Mutating a nanobody against a Methanobrevibacter DUF1284 protein

An aspartate in a cysteine-rich loop stood out at this site on the DUF1284 domain-containing protein from Methanobrevibacter, because the starting nanobody engaged both its charge and its backbone. All structures and binding changes described here were computed, with nothing measured at the bench.

Target: MKIKLRGHHLLCLQGFQGYGYNDSFVKNMTYINNLRKSENTTITITNKADDICRCCPNLKNDLCGNEKQNAEIIKMDNEILSKIDNSKEYDALKLFNETKHIFNSKNSVKDICEDCCWHEKCLFYKNLK

Starting nanobody: QVQLVESGGGLVQAGGSLRLSCTASGRTISTFNVAWFRQAPGKERDRVSAIIPNGDSTWYHDSVKGRFTISRDNAKNTVYLQMNSLKPEDTAVYYCAAGENQSTFRETFFDYWGQGTQVTVSS

Predicted structure:
């Protein structure tokens, strides 16, 4: 399986426990969360709308919100992607293990996760030191 | 187009309580994030609390955790901030803000702002 993920979704999937914007989003994110845990899944990274965004109610004309808001989300994606190697495709298990190692403290994700609306429900953020 | 009107501010003694209300008109905000911000004289505006559309996830500034509670009543198109155990440091203009993009509580994701209500806590 091949899936496309934007930078900040590499972190959010690790905290996902079934809470989301609506049932359609949750069903899709659950499916992708299961695929990323498979040995047969490869990931293409992006800083644009990805396979999770496809079912997101905030997606409008291929943007997350308006142009200014979308630019802030791209900035978050780029901050994450800048710390990952310069590959075009990734083995899913290796990529998520690498991101868990790199982003291992609340300070390391401050500009990404601190203001997240799922802050109290996110297992990834809550388990960081 | 959404218009937000805050109410419930005023003067209160330290240790007292106030309940702020924010009522929207023009459109329903039932699918919007809503937040309360505050700004004291000479200080930057800070996010005090925020709530997602269905109310299941909230956010609180550390200085107000355990004392303030945000809630919403989507049927009345209204969001509340219950403020208990008030301190002089809570003195500020409180603003209600709402945003269609639900992804983050960053200030730039709130498109609609009320005119603010003054809260003054005397010692």
């Amino acid at each position: 399986m091949k899936i496309k993920l934007r930078g900040h979704h590499l972190l959010c999937l690790q905290g996902f426990q079934g809470y989301g914007y609506n049932d359609s989003f949750v069903k899709n994110m659950t499916y992708i969360n299961n695929l990323r845990k498979s040995e047969n899944t490869t990931i293409t990274i992006t800083n644009k709308a990805d396979d999770i965004c496809r079912c997101c109610p905030n997606l409008k004309n291929d943007l997350c919100g308006n142009e200014k808001q979308n630019a802030e989300i791209i900035k978050m994606d780029n901050e994450i992607l800048s710390k990952i190697d310069n590959s075009k495709e990734y083995d899913a298990l290796k990529l998520f293990n690498e991101t868990k190692h790199i982003f291992n403290s609340k300070n390391s994700v401050k500009d990404i996760c601190e203001d997240c609306c799922w802050h109290e429900k996110c297992l990834f953020y809550k388990n960081l030191k | 187009q959404v218009q937000l009107v805050e109410s419930g501010g005023g003067l209160v003694q330290a240790g007292g309580s106030l309940r702020l209300s924010c009522t929207a008109s023009g459109r329903t905000i039932s699918t919007f994030n809503v937040a309360w911000f505050r700004q004291a004289p000479g200080k930057e505006r800070d996010r005090v609390s925020a709530i997602i559309p269905n109310g299941d996830s909230t956010w609180y500034h550390d200085s107000v955790k355990g004392r303030f509670t945000i809630s919403r009543d989507n049927a009345k198109n209204t969001v509340y901030l219950q403020m208990n155990s008030l301190k002089p440091e809570d003195t500020a203009v409180y603003y209600c803000a709402a945003g269609e993009n639900q992804s983050t509580f960053r200030e730039t994701f709130f498109d609609y702002w009320g005119q603010g209500t003054q809260v003054t806590v005397s010692s």

Numbering runs sequentially along each chain and follows no antibody scheme. The aspartate, target Asp115, formed salt bridges with binder Arg47 in the framework and Arg106 in CDR3. CDR3 also lay against the target helix carrying Gln69, Glu72 and Ile73, while CDR2 met the stretch from Cys117 to Glu120.

1. Ser103Phe in CDR3 was predicted to strengthen binding and became the current lead. The serine had only grazed its target neighbours, whereas the phenyl ring packed against His8, Ile73 and Met76. It probably filled a partly hydrophobic hollow that serine was too small to occupy.

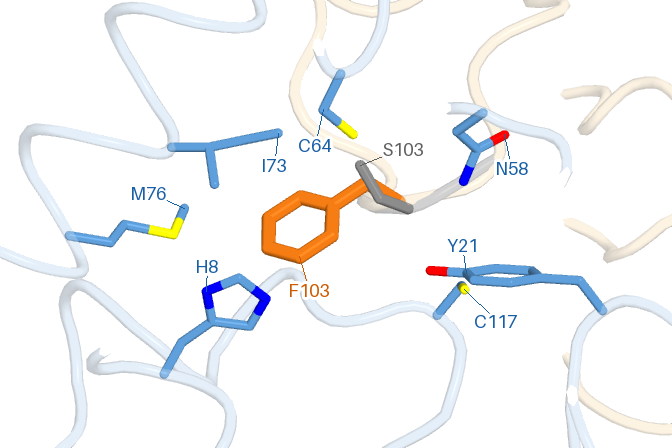
Ser103Phe, with the old side chain gray, the new one orange and target residues blue, including His8, Ile73 and Met76. In every panel, a dashed line is a polar contact in that particular model; the text goes by what most predictions agree on, which may be fewer bonds.

2. Arg106Asn in CDR3 was predicted to weaken binding and was dropped. Arginine had formed salt bridges with target Glu72 and Asp115, touched Met76 and hydrogen-bonded to the backbone of target Asp111. Asparagine reached only Asp115, and binder Thr108 lost its hydrogen bond to Glu72. A short, neutral amide apparently could not span these acids.

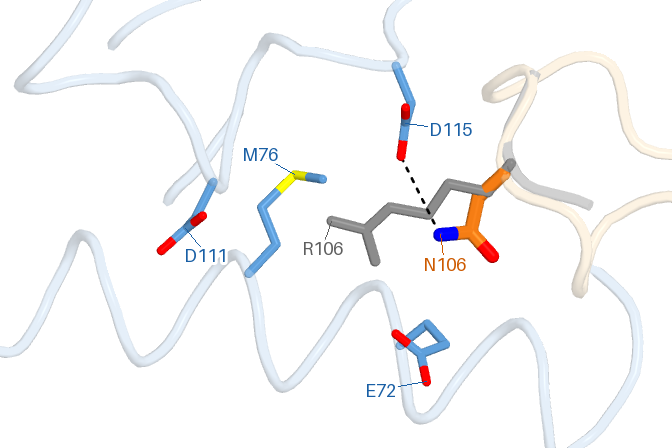
Arg106Asn beside target Glu72, Met76, Asp111 and Asp115.

3. Thr108Leu in CDR3 left predicted binding about the same, so threonine stayed. Leucine kept the backbone hydrogen bond to target Gln69 and exchanged the hydrogen bond to Glu72 for packing against Lys68, Gln69 and Glu72. The gain and loss may have cancelled.

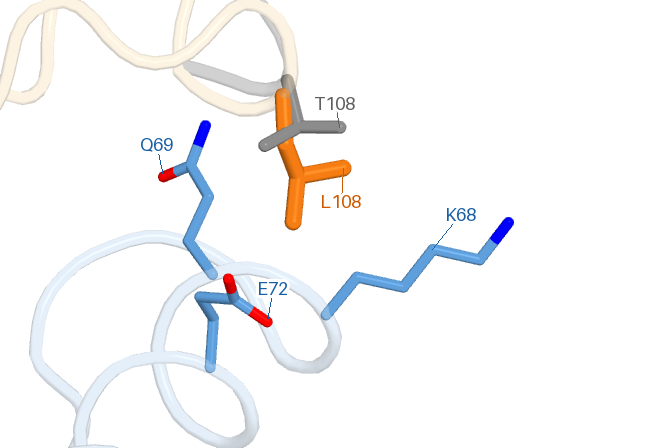
Thr108Leu with target Lys68, Gln69 and Glu72.

4. With Thr108Arg/Phe109Arg in CDR3, binding was predicted to weaken sharply, and the lead stood. Thr108 had hydrogen-bonded to target Gln69 and Glu72, while Phe109 rested on both and on Ile73. This candidate could not be placed reliably, so its contacts were unknown. Losing the ring was a plausible cause, but neither mutation was tried alone.

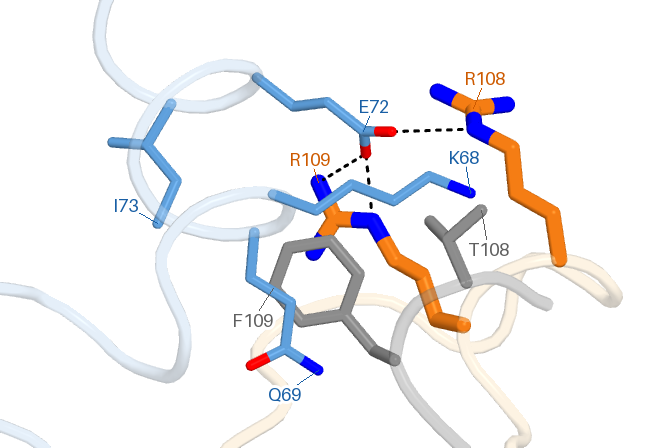
Thr108Arg/Phe109Arg with target Lys68, Gln69, Glu72 and Ile73.

5. Trp59Thr/Thr104Tyr, in CDR2 and CDR3, made no appreciable difference to predicted binding and was not kept. Position 59 lost its packing against target His119. Tyr104 traded a hydrogen bond to the Asp115 backbone for one to the Ile112 backbone, and lay against Ile112, Asp115 and Cys116. That may have offset the missing tryptophan, or both changes may have mattered little.

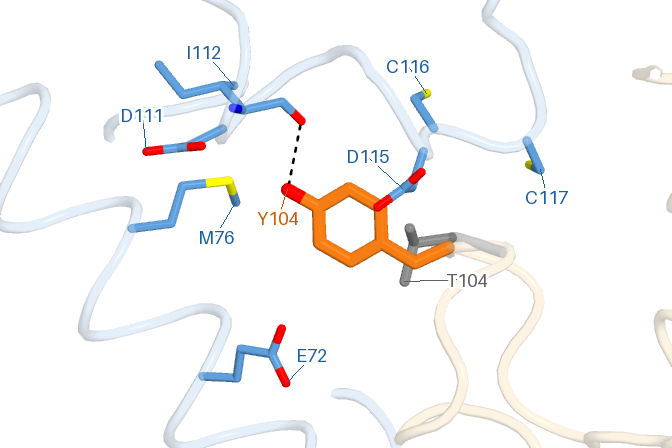
Thr104Tyr near target Ile112, Asp115 and Cys116.

6. Asn101Gln in CDR3 was predicted to weaken binding, leaving the lead unchanged. Glutamine still touched target Asn58 and Gly65 but lost asparagine's hydrogen bonds to Gln69 and the Cys64 backbone. The extra methylene probably moved the amide out of register with those partners.

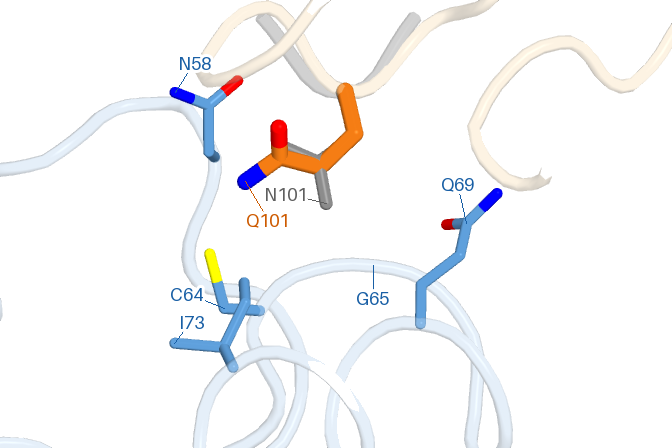
Asn101Gln among target Asn58, Cys64, Gly65 and Gln69.

7. Arg106Phe was discarded, as it was predicted to weaken binding greatly. The ring lay against target Asp115, but the salt bridges disappeared, along with the hydrogen bond from binder Thr108 to target Glu72. Together with the asparagine result, this suggested that the acidic patch needed positive charge as well as reach.

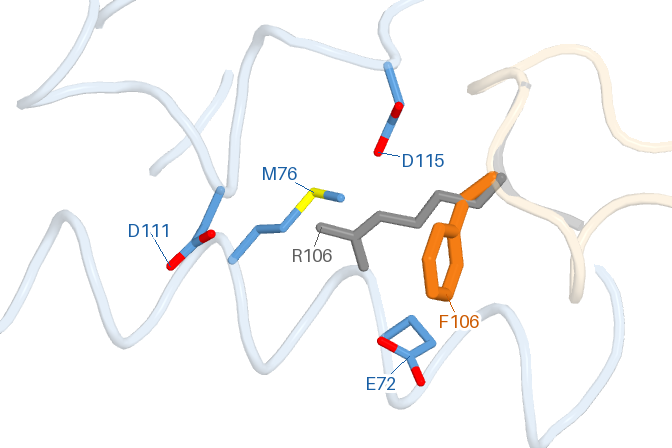
Arg106Phe with target Glu72, Met76, Asp111 and Asp115.

8. Ser57Ile in CDR2 was predicted to strengthen binding and joined Phe103 in the current lead. Serine's hydrogen bond to the target Cys117 backbone gave way to packing against Trp118 and Lys121. An indole and a lysine's carbon chain both offer nonpolar surface, which likely suited isoleucine. Elsewhere, the binder's own Asp111 gained a hydrogen bond to target Asn66.

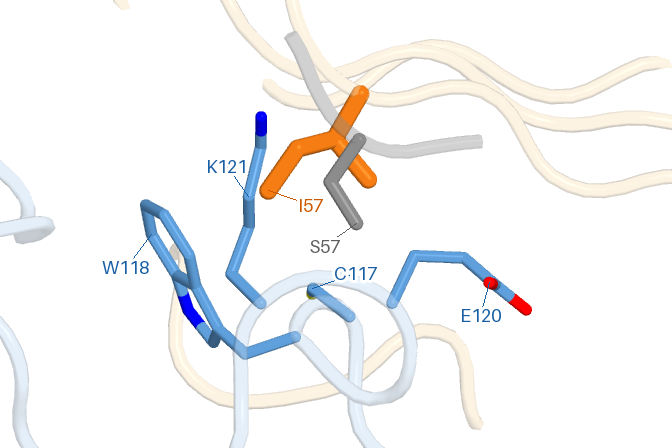
Ser57Ile beside target Cys117, Trp118, Glu120 and Lys121.

9. For Phe103Tyr/Phe109Thr, the prediction was much weaker binding, and both phenylalanines stayed. Tyr103 hydrogen-bonded to the target Ile112 backbone but left His8, while Thr109 merely brushed Gln69 on the helix that Phe109 had covered. Salt bridges from binder Arg47 to target Asp115 and binder Glu100 to target Lys60 also went. Lost helix packing may have contributed, though the mutations' effects could not be separated.

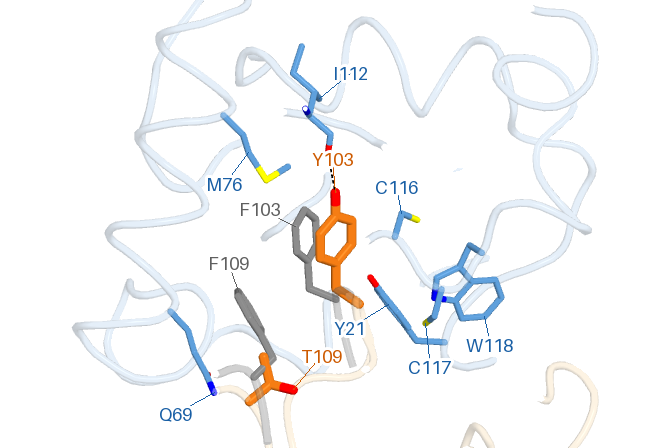
Phe103Tyr/Phe109Thr with target Gln69, Met76, Ile112 and Cys116.

10. Thr104Asn/Thr108Ser was predicted to strengthen binding, and both mutations entered the current lead. Asn104 rested against target Asp115, where threonine had hydrogen-bonded to the backbone. Ser108 kept the hydrogen bonds to Gln69 and Glu72 but no longer packed against Glu72. Binder Ile52 regained contact with target Cys117 as other packing was lost. These small shifts did not clearly explain the gain.

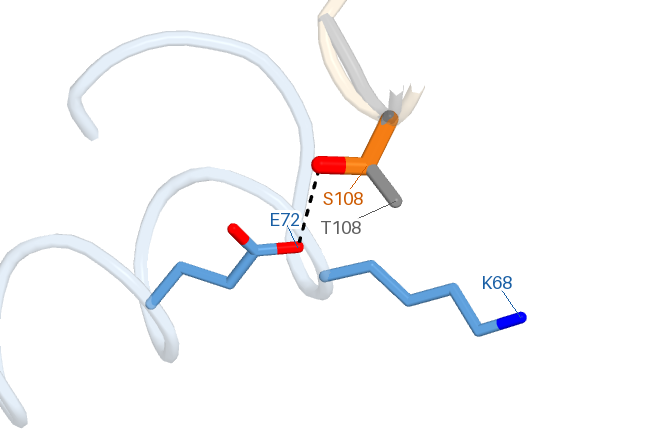
Thr108Ser next to target Lys68 and Glu72.

11. Gln102Ala in CDR3 was predicted to weaken binding severely and was set aside. Glutamine had lain against target Tyr21, with its backbone hydrogen-bonded to Asn58, whereas alanine touched Gln69. Neighbouring binder Asn101 also lost its hydrogen bonds to target Cys64 and Gln69, suggesting that Gln102 helped position this part of the loop.

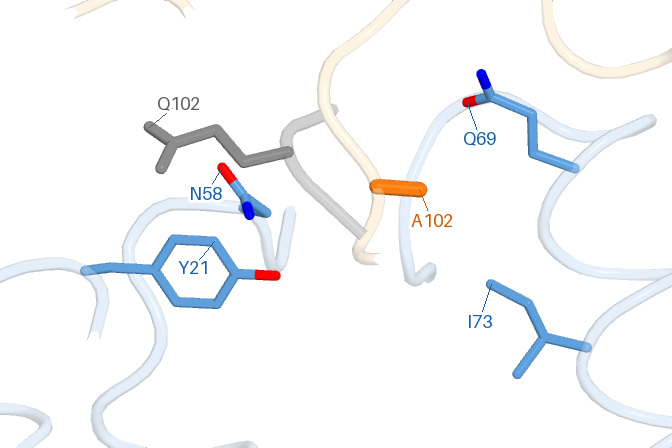
Gln102Ala with target Tyr21, Asn58, Gln69 and Ile73.

12. Asn33Asp/Ile57Asp, in CDR1 and CDR2, weakened predicted binding by a wide margin, so the lead held. Asn33 had scarcely reached target Cys117, while Ile57 had leaned on Trp118. No dependable arrangement of the complex emerged. Placing a carboxylate by that tryptophan may have been costly, but Asp33 could also have contributed.

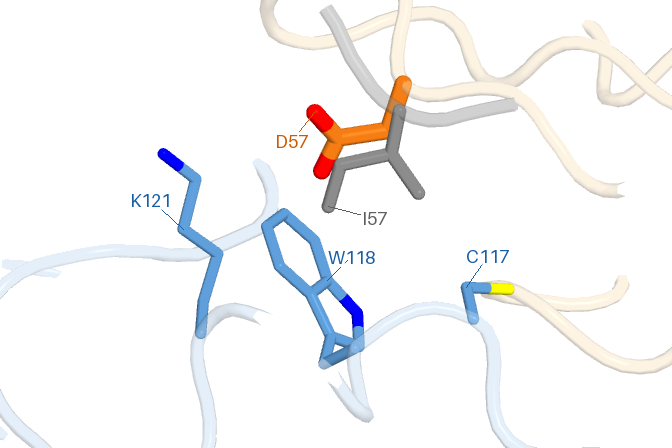
Ile57Asp laid onto the earlier design's pose, with target Cys117, Trp118 and Lys121.

13. Phe103Tyr/Phe105Ile in CDR3 was predicted to weaken binding and went no further. Tyr103 still met target His8, Ile73 and Met76, and Ile105 kept the backbone hydrogen bond with Asp115 and the packing against Cys117. The contacts therefore left the result unexplained. A partly buried hydroxyl or the smaller side chain at 105 might have been responsible.

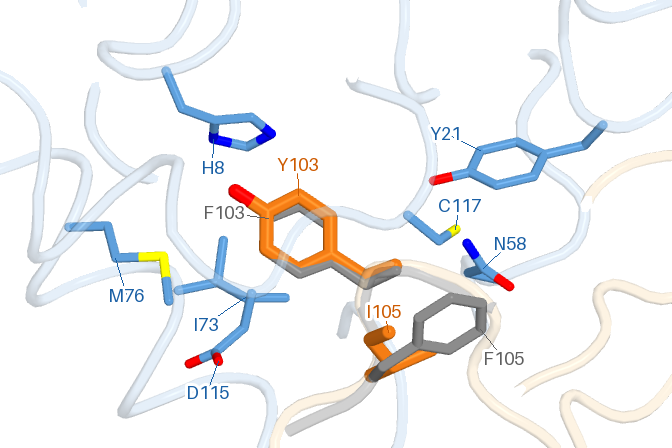
Phe103Tyr/Phe105Ile among target His8, Ile73, Met76, Asp115 and Cys117.

14. Phe103Ala was predicted to weaken binding substantially, and phenylalanine remained. The methyl group lost the packing against target His8, Ile73 and Met76 and only skimmed nearby residues, much as serine had. This supported the idea that the hollow needed filling.

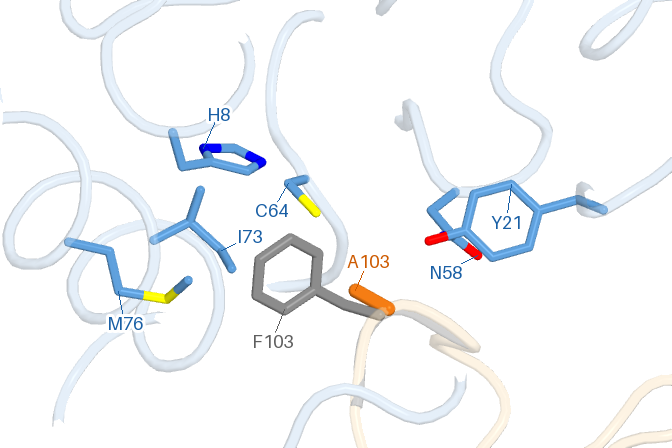
Phe103Ala with target His8, Tyr21, Ile73 and Met76.

15. With Asn101Tyr, binding was predicted to weaken steeply, and the candidate was rejected. Tyrosine lay against target Lys60 and Gly65 but gave up the hydrogen bonds to Asn58, Gln69 and the Cys64 backbone. As with glutamine, a larger side chain seemed unable to match this polar niche.

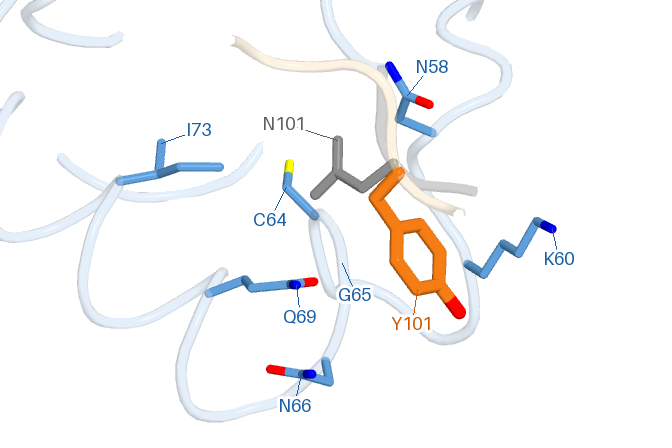
Asn101Tyr near target Asn58, Lys60, Cys64, Gly65 and Gln69.

The best design was candidate 10, carrying Ser57Ile/Ser103Phe/Thr104Asn/Thr108Ser. It was predicted to bind far more strongly than the starting nanobody, and its interface was modelled with confidence.

Final nanobody: QVQLVESGGGLVQAGGSLRLSCTASGRTISTFNVAWFRQAPGKERDRVSAIIPNGDITWYHDSVKGRFTISRDNAKNTVYLQMNSLKPEDTAVYYCAAGENQFNFRESFFDYWGQGTQVTVSS

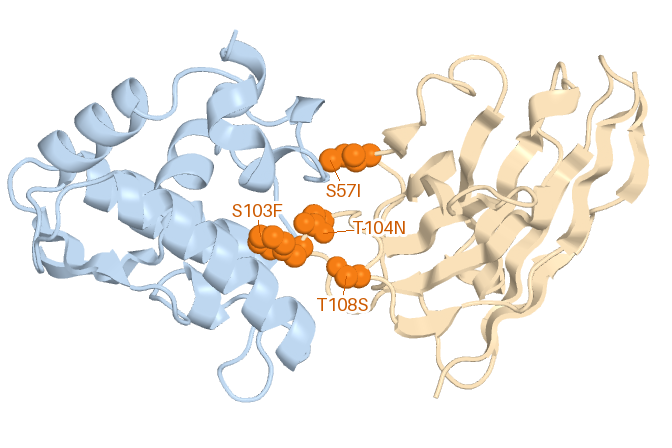
The final complex, with the target pale blue, the binder pale orange and side chains that differ from the start as orange spheres.

For this target, the predictions favored an interface carried by CDR3. They called for a phenyl ring at binder position 103 against target His8, Ile73 and Met76, and a long, positive arginine at 106 between Glu72 and Asp115. They also preferred a compact, hydrogen-bonding asparagine at 101, glutamine at 102 against target Tyr21, and, in CDR2, a hydrophobic side chain at 57 against target Trp118.

Support for binder Asn104, Phe105, Ser108 and Phe109 came only from paired mutations, and 108 also tolerated leucine. The predictions argued against small residues at 102 or 103, larger ones at 101 and neutral ones at 106. They also disfavored paired arginines at 108 and 109 and paired aspartates at 33 and 57.